The target was a PIN domain-containing protein from the Terrabacteria group, possibly a single domain of a larger protein. Its binding site spanned strands, helices and the loops between them, with hydrophobic side chains bordered by charged and polar ones.

Target sequence: MIKVIILDSTPVGLITNPKASILAKDCQKWFNTLFERGYEVILSEIVDYEIRRELLRANKISGIKKLNQLKSELIYLPITTEVMLKAADLWAKARQKGKPTADNKALDGDVILAAQALLLKDNKYEVIIATSNTKHLSIFVDAREWQDI

Starting design, an 82-residue helical minibinder: MEELLKEVEEFLKKKGFDKKISKRIIRMLEIYKLQGFSEEELKKQLEIEGKEELKLYKEGKGSNRDFYRAISEAFFEEVKRR

In silico complex, binder last:
């Protein structure tokens, strides 16, 4: 069983933060242990987009450089048509069951990330989404607070 | 698609690249396949990965020159045979 971690936006934001709060330092230390612990680590395009748009808006040049470095170090997953079709299915099914993952106007990042994890999950891969809030992602996938991994 | 992955794996073994690097390349390609990449899209991704790694390597930031070389050679050989 190959172990895979997909990073949600919060841990990516902490990992790329040049001003190291205690929480950011802890997250960076945690992140640095993952490869030797046998994890493949994934940066999804939707998470890159979410972090990058905010860094660009705020003119955080050093943050962009750090994010680009992280992107080159991790397995980067672009969004594919198959991912978006799966994400749309997840979104619709959650609402049919009265369990929406977000407001109708909210970003669809949770279902996109869950779709990427579900498409990857099979007998060969054990996939965990590392997040700071498991509430919505745990409807679909193994989502854990990054501190608990 | 399975044939392409086997050909890339055999190429990497034939060139004597480190087993850990070779397994990671194959795993990356398998992950992309599971995300819905076609064989042609996968070949393009191999080219993109190789070019970016070479750029980082030249800037003293690359992980391994053999990694870039393996991806680029596998990609160009398979594309030209098609």

Every structure and binding outcome described here was predicted by computation, and none came from an assay.

The starting binder met the target mostly through helix 2. Binder residues Met28, Ile31, Tyr32 and Leu34 lay over the target's Ile75 to Pro78 stretch, Leu120 and Tyr125. The binder's Arg24 and Arg27 paired with target Glu40, and its Glu30 with target Lys124, while its Gln35 and Phe37 reached target Thr80.

The first variant combined R24N, R27K, L34F and F37D, and appeared severely detrimental to predicted binding. The model could not place it reliably on the target, so only the old contacts offered clues. Both arginines that had paired with target Glu40 were gone, and a carboxylate replaced the loop phenylalanine that had rested on target Pro78 and Thr80. Either change could have been costly, as could the larger side chain at binder position 34.

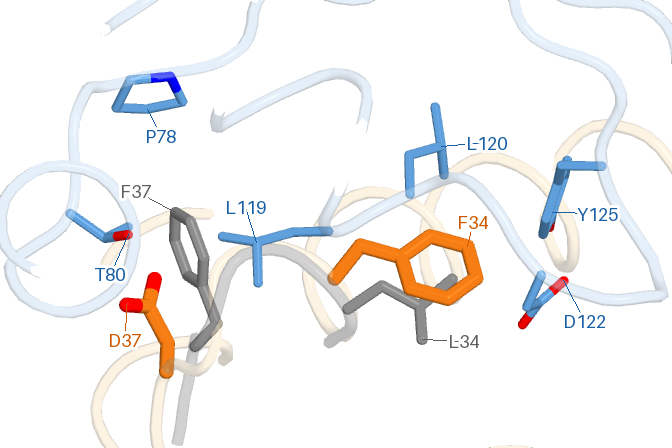
L34F and F37D laid onto the earlier pose near target Pro78, Thr80, Leu120 and Tyr125, with old side chains in gray, new ones in orange and target residues in blue. Only one of the repeated predictions is pictured each time, with dashes for its possible hydrogen bonds; the text follows the consensus of the predictions, so the two can differ.

For R27Q, L34R, F37R and L56R, the computed effect on binding was strongly unfavorable. No dependable bound arrangement emerged. Arginines replaced hydrophobic binder residues that had covered target Leu120, Tyr125, Pro78, Thr80 and Ser72, and burying charge against such surfaces is usually expensive. A glutamine at binder position 27 also lacked the charge to pair with target Glu40.

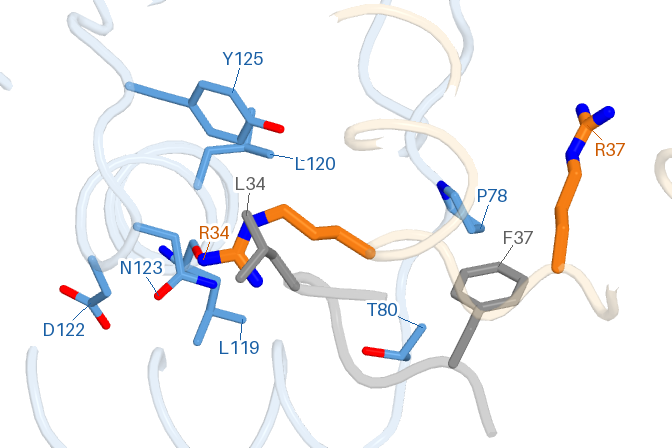
L34R and F37R beside target Pro78, Thr80, Leu120 and Tyr125.

Following I31F, S38T, D66E and E78I, the target was predicted to be bound far better than by the starting design. In helix 2, binder Ile31 had touched target Leu77, Leu120 and Tyr125. The phenylalanine gave up Leu77 but reached further into the target's hydrophobic patch, to Val4, Ile42 and Ile75. Binder Gln35 added contact with target Val83 and another hydrogen bond to Gln116, and binder Gln45 settled against target Pro78.

The other mutations, in a loop and helix 4, made no lasting contact with the target. Fuller packing by the ring was a plausible explanation, but indirect effects of its companions could not be separated out. All four mutations were carried forward as the running best.

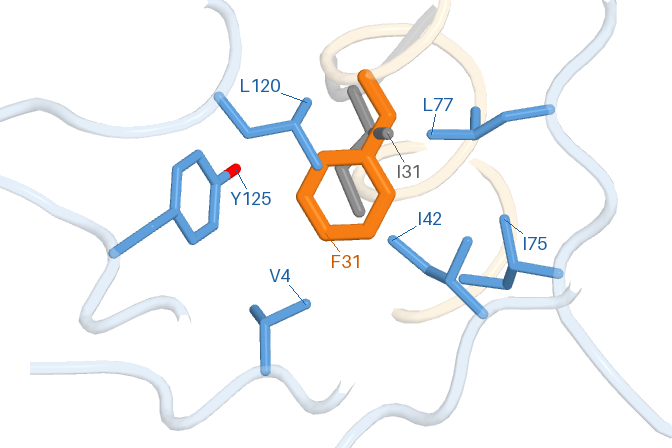
I31F among target Val4, Ile42, Ile75, Leu77, Leu120 and Tyr125.

What M28L, F31V, L34W and L56Y produced was much weaker predicted binding, with the binder's placement left uncertain. Valine probably could not fill the space that binder Phe31 had occupied, while tryptophan may have been too bulky where Leu34 had met target Leu120 and Tyr125. The side chains facing target Ile75 (binder position 28) and Asn68 (position 56) changed shape as well.

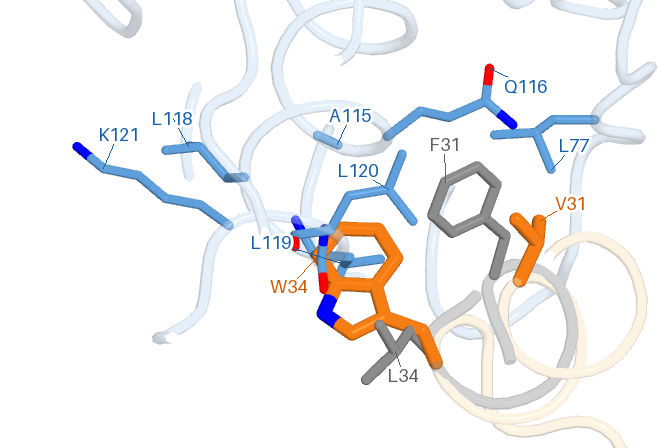
F31V and L34W superimposed on the earlier pose, near target Leu77, Gln116, Leu119 and Leu120.

It seemed from the model that F31K, Q35F, E49H and N64H, placed in the running best, were highly unfavorable to binding. There was no trustworthy complex to inspect. Lysine would have brought a charge into the hydrophobic patch around target Ile42 and Leu120, and a phenylalanine side chain could not reproduce the hydrogen bonds from binder Gln35 to target Gln116. Binder positions 49 and 64 had made little or no contact beforehand.

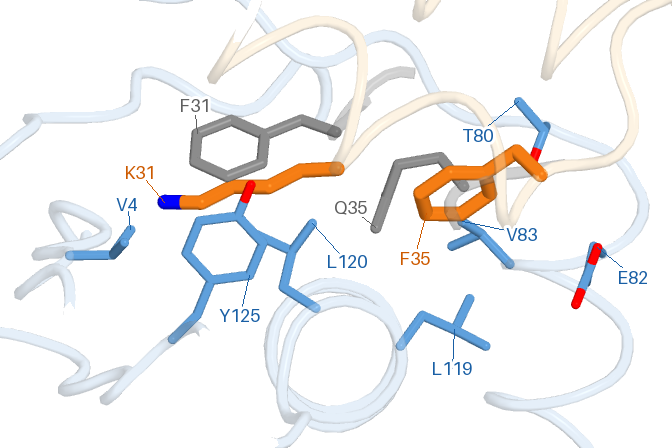
Q35F and F31K laid onto the earlier pose, near target Val4, Thr80, Val83, Leu120 and Tyr125.

Here is what E30S, L34V, Q35L and K61D did to this binder: they sharply lowered its predicted affinity. The bound geometry was unresolved. Serine could not keep the salt bridge from binder Glu30 to target Lys124, valine had less reach than leucine toward target Leu120, and Q35L removed the amide that had bonded to target Gln116. Binder Lys61, in a loop, had had no stable partner on the target.

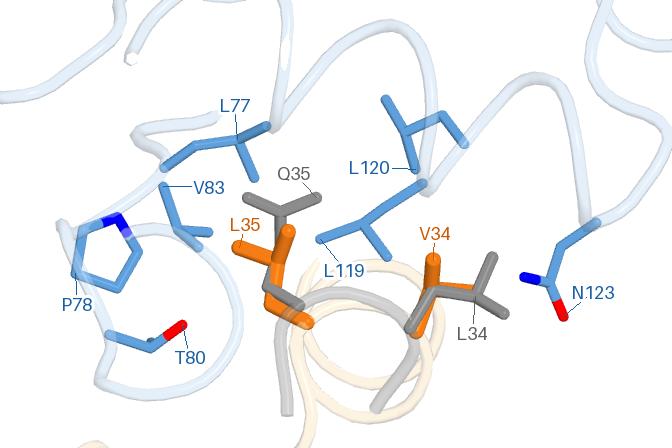
Q35L and L34V with target Leu77, Thr80, Val83 and Leu120.

The combination of Y32L, L34D, Q35F and Q45M appeared very detrimental to modelled binding, and gave no convincing docked structure. Binder Tyr32 had lain along target Tyr76, Leu77 and Pro78 while hydrogen bonding to the Tyr76 backbone, a double role that leucine could not fill. Aspartate was also a likely mismatch for target Leu120, and the binder's Gln35 amide was again missing.

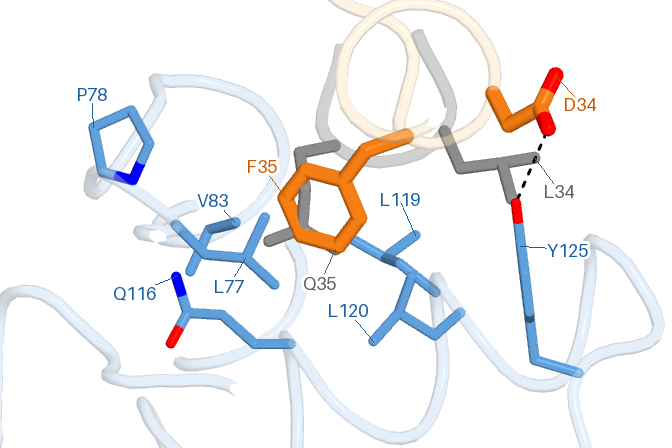
Q35F and L34D with target Leu77, Val83, Gln116, Leu120 and Tyr125.

For S22A, F31I, K43V and E49L, the predicted effect on binding was favorable. In helix 3, binder Glu49 had only grazed target Tyr76 and Pro78, whereas leucine sat against Tyr76, a reasonable match of nonpolar side chain and aromatic ring. Binder position 31 returned to isoleucine, losing target Val4 and Ile75, regaining Leu77 and keeping Ile42, Leu120 and Tyr125. Binder positions 22 and 43 stayed out of steady contact.

Elsewhere, binder Lys61 met target Gln69 and binder Ser63 hydrogen bonded to target Glu73, although Gln35 lost the extra contacts it had gained earlier. Phenylalanine was evidently not essential at position 31 in this background, but no single mutation could be credited with the gain. This variant became the running best.

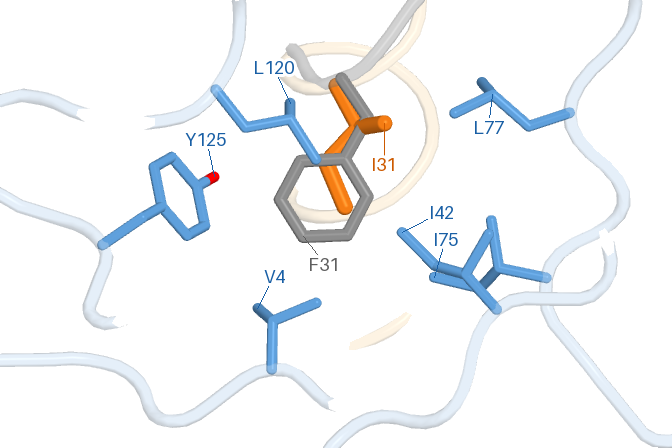
F31I among target Val4, Ile42, Ile75, Leu77, Leu120 and Tyr125.

Following R24P, Y32G, L56S and Y68F, the target was expected to be bound far worse than by the running best. The model settled on no reliable placement. Binder Arg24 had engaged target Glu40 and the Glu73 backbone, and binder Tyr32 had covered target Tyr76 to Pro78. Proline and glycine removed those side chains and, as poor helix formers, may also have destabilized helix 2.

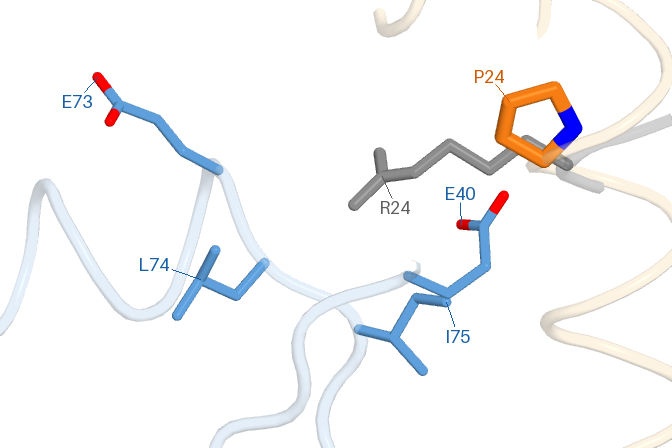
R24P near target Glu40, Glu73, Leu74 and Ile75.

What E30R, I31Y, L49F and N64L produced was a large drop in computed binding strength. Binder Arg30 lost the salt bridge to target Lys124, whose charge it now shared, and the hydrogen bond to Tyr125. Binder Tyr31 still occupied the hydrophobic patch, trading target Leu77 for Ile75, though its hydroxyl may have been awkward to bury.

Binder Phe49 did not hold target Tyr76, and Leu64 exchanged a hydrogen bond to the target's Ser72 backbone for contact with Glu73. A salt bridge from binder Glu52 to target Lys71 also disappeared. Renewed contacts at binder Gln35 apparently did not compensate.

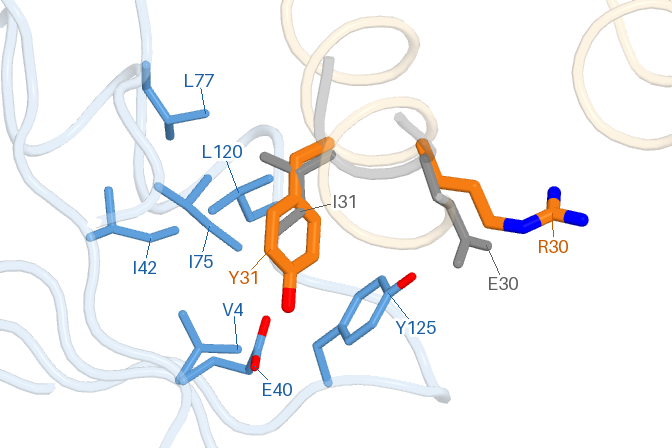
I31Y and E30R with target Ile42, Ile75, Leu77, Leu120 and Tyr125.

It seemed that R27L, L34F, F37M and E53W were strongly unfavorable to predicted binding. Binder Leu27 spread onto target Ile75 and Tyr125 but could not form the salt bridge with Glu40. Binder Phe34 shifted from target Leu120 toward Asn123, Met37 kept the old loop contacts, and Trp53 found no steady partner. The unmutated binder Glu30 also lost its bonds to target Lys124 and Tyr125, which suggested that extra nonpolar contact was a poor exchange for the charge pairs.

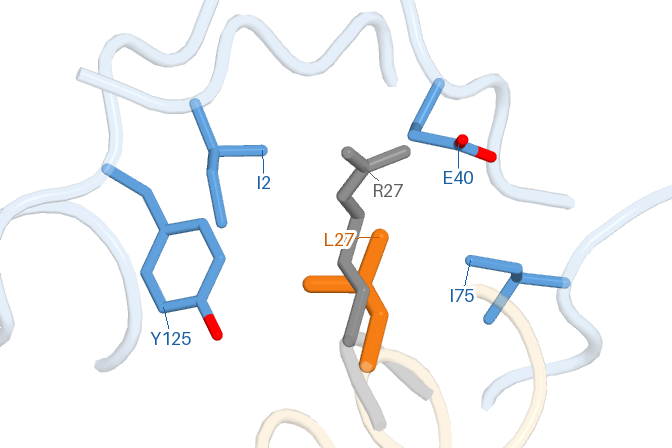
R27L beside target Ile2, Glu40, Ile75 and Tyr125.

As for what E30I, Y32L, F37S and N64T did to the binder, they greatly lowered its expected affinity. With no credible complex, the explanation rested on what had been removed: the carboxylate facing target Lys124, and the binder's aromatic rings at positions 32 and 37, both of which had leaned on target Pro78.

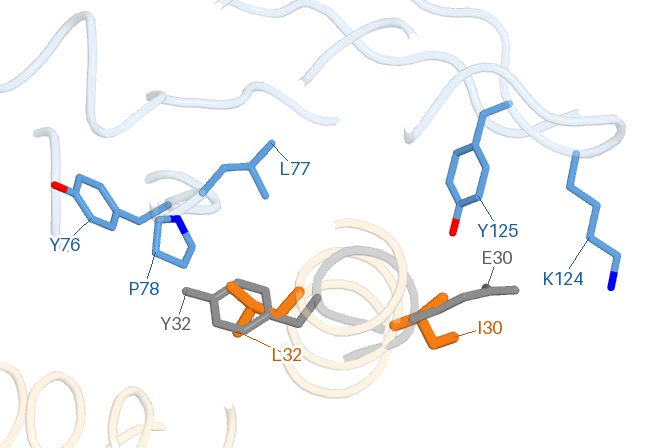
Y32L and E30I with target Tyr76, Leu77, Pro78, Lys124 and Tyr125.

The variant with L34G, L49I, L56M and Y68F appeared highly detrimental to computed binding. Glycine at binder position 34 gave up target Leu120 and Tyr125 and merely brushed Leu119. Binder Ile49 lost target Tyr76 despite being an isomer of leucine, a hint that shape mattered there. Binder Met56 moved from target Asn68 to Ser72, and Phe68 made no lasting contact. The binder's links to target Gln69, Lys71 and Glu73 were lost too.

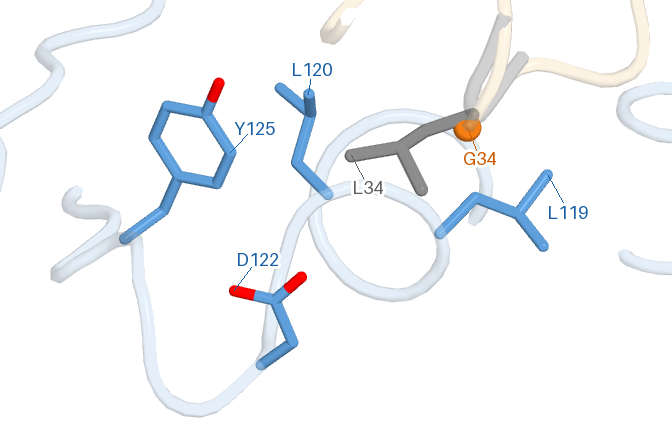
L34G near target Leu119, Leu120, Asp122 and Tyr125.

For E30I, L49M, L56V and S63M, the modelled effect on binding was very unfavorable. Binder Ile30 only skimmed target Tyr125 and could not pair with Lys124, while Met63 lost the hydrogen bond to target Glu73. Binder Met49 came away from target Tyr76, and Val56 from Asn68. The nonpolar replacements thus surrendered specific contacts without gaining firm packing of their own.

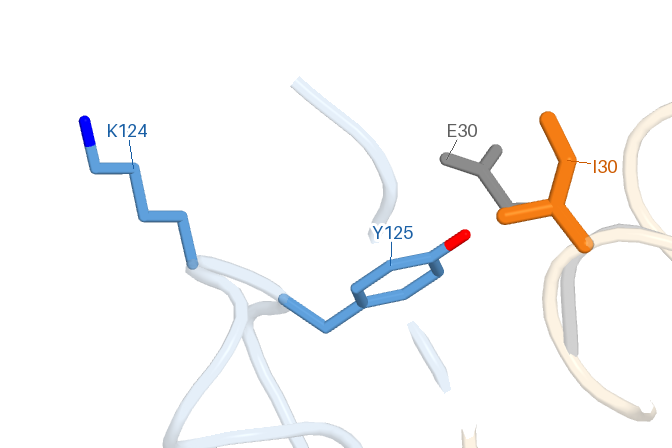
E30I beside target Lys124 and Tyr125.

Following E30K, I31K, Q35F and E39A, the target was predicted to be held much more weakly than by the running best. The binder's position could not be established. Its Lys30 would have faced the like charge of target Lys124, its Lys31 would have entered the hydrophobic patch, and its Phe35 offered no side-chain hydrogen bond to target Gln116. Binder Glu39 had made no steady contact.

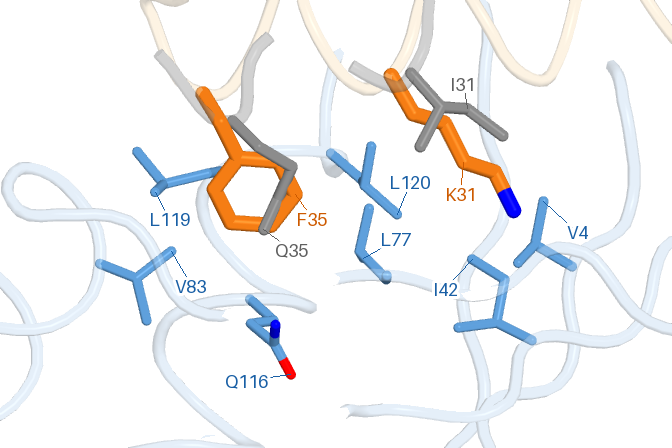
Q35F and I31K superimposed on the earlier pose, near target Ile42, Leu77, Val83, Gln116 and Leu120.

What F37L, L49E, N64R and Y68H produced was far weaker modelled binding. Binder Leu37 still touched target Pro78 and Thr80, Arg64 gained a salt bridge with target Glu73, and His68 bonded to the target's Ser72 backbone. Against that, binder Glu49 lost target Tyr76, and the binder's Ile31, Gln45 and Glu52 lost target Leu77, Pro78 and Lys71, respectively. These mixed changes did not clearly explain so large a decline.

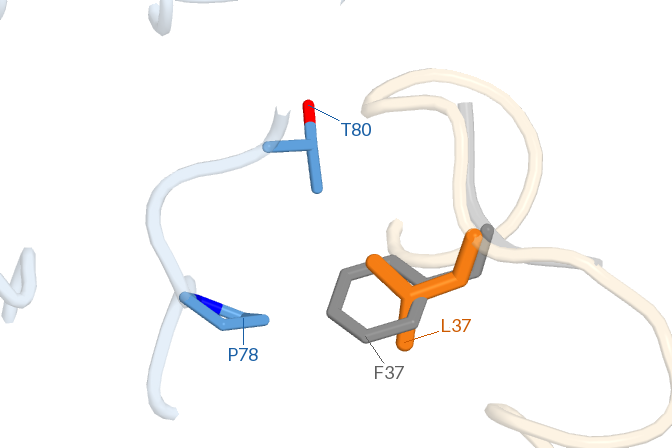
F37L beside target Pro78 and Thr80.

It seemed that E30K, L34E, Q35F and F37I, placed in the running best, were severely unfavorable to predicted binding. No well-defined complex resulted. The likely liabilities were a positive charge opposite target Lys124, a carboxylate against target Leu120 and Tyr125, and the loss of the binder's Gln35 amide.

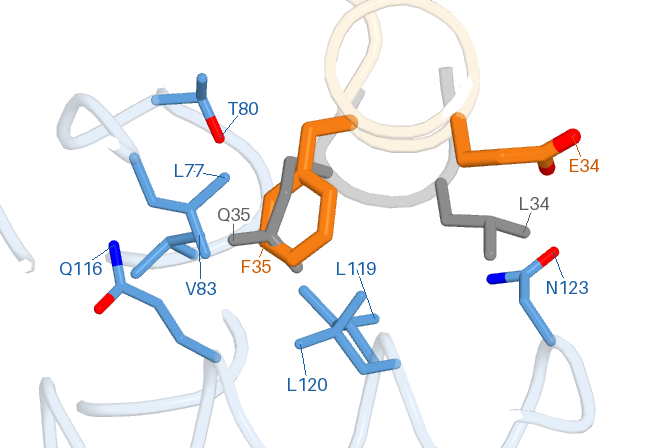
Q35F and L34E with target Leu77, Thr80, Gln116, Leu119 and Leu120.

The best design overall was the variant made by S22A, F31I, K43V and E49L. It was predicted to bind far better than the start, with a confidently modelled interface. Because position 31 had returned to isoleucine, its net mutations were S22A, S38T, K43V, E49L, D66E and E78I, of which only E49L gave steady contact with the target.

Final sequence: MEELLKEVEEFLKKKGFDKKIAKRIIRMLEIYKLQGFTEEELVKQLEILGKEELKLYKEGKGSNREFYRAISEAFFEIVKRR

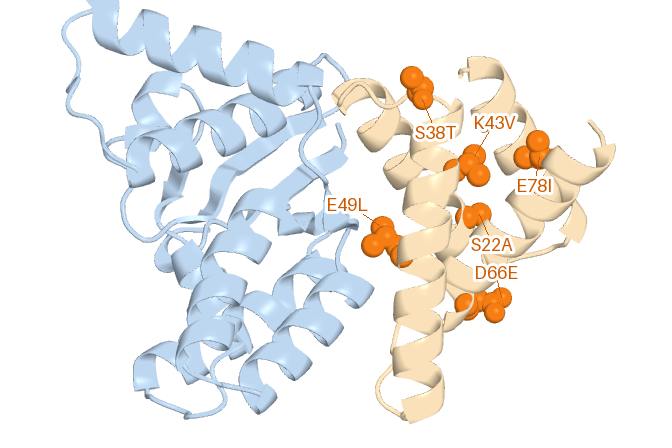
The whole final complex, with the target in pale blue, the binder in pale orange and side chains that differ from the start as orange spheres.

The predictions favored a binder that kept helix 2 as the core of its interface. That meant hydrophobic side chains at binder positions 28, 31 and 34: methionine on target Ile75, isoleucine or phenylalanine in the patch around target Ile42, and leucine on target Leu120 and Tyr125. The binder's Tyr32 and Phe37 supplied aromatic rings around target Pro78, and its Gln35 hydrogen bonded to target Gln116. At the rim, the favored designs had arginines at 24 and 27 for target Glu40 and glutamate at 30 for target Lys124. The best also set Leu49 against target Tyr76, with polar support from its Glu52, Ser63 and Asn64.

The predictions disfavored variants with charge or a smaller side chain at binder positions 31 or 34, extra bulk at 34, helix-breaking residues in helix 2, or replacement of the rim charges, Tyr32, Gln35 or Phe37. Since mutations always came in groups, each of these single-position preferences remained an inference.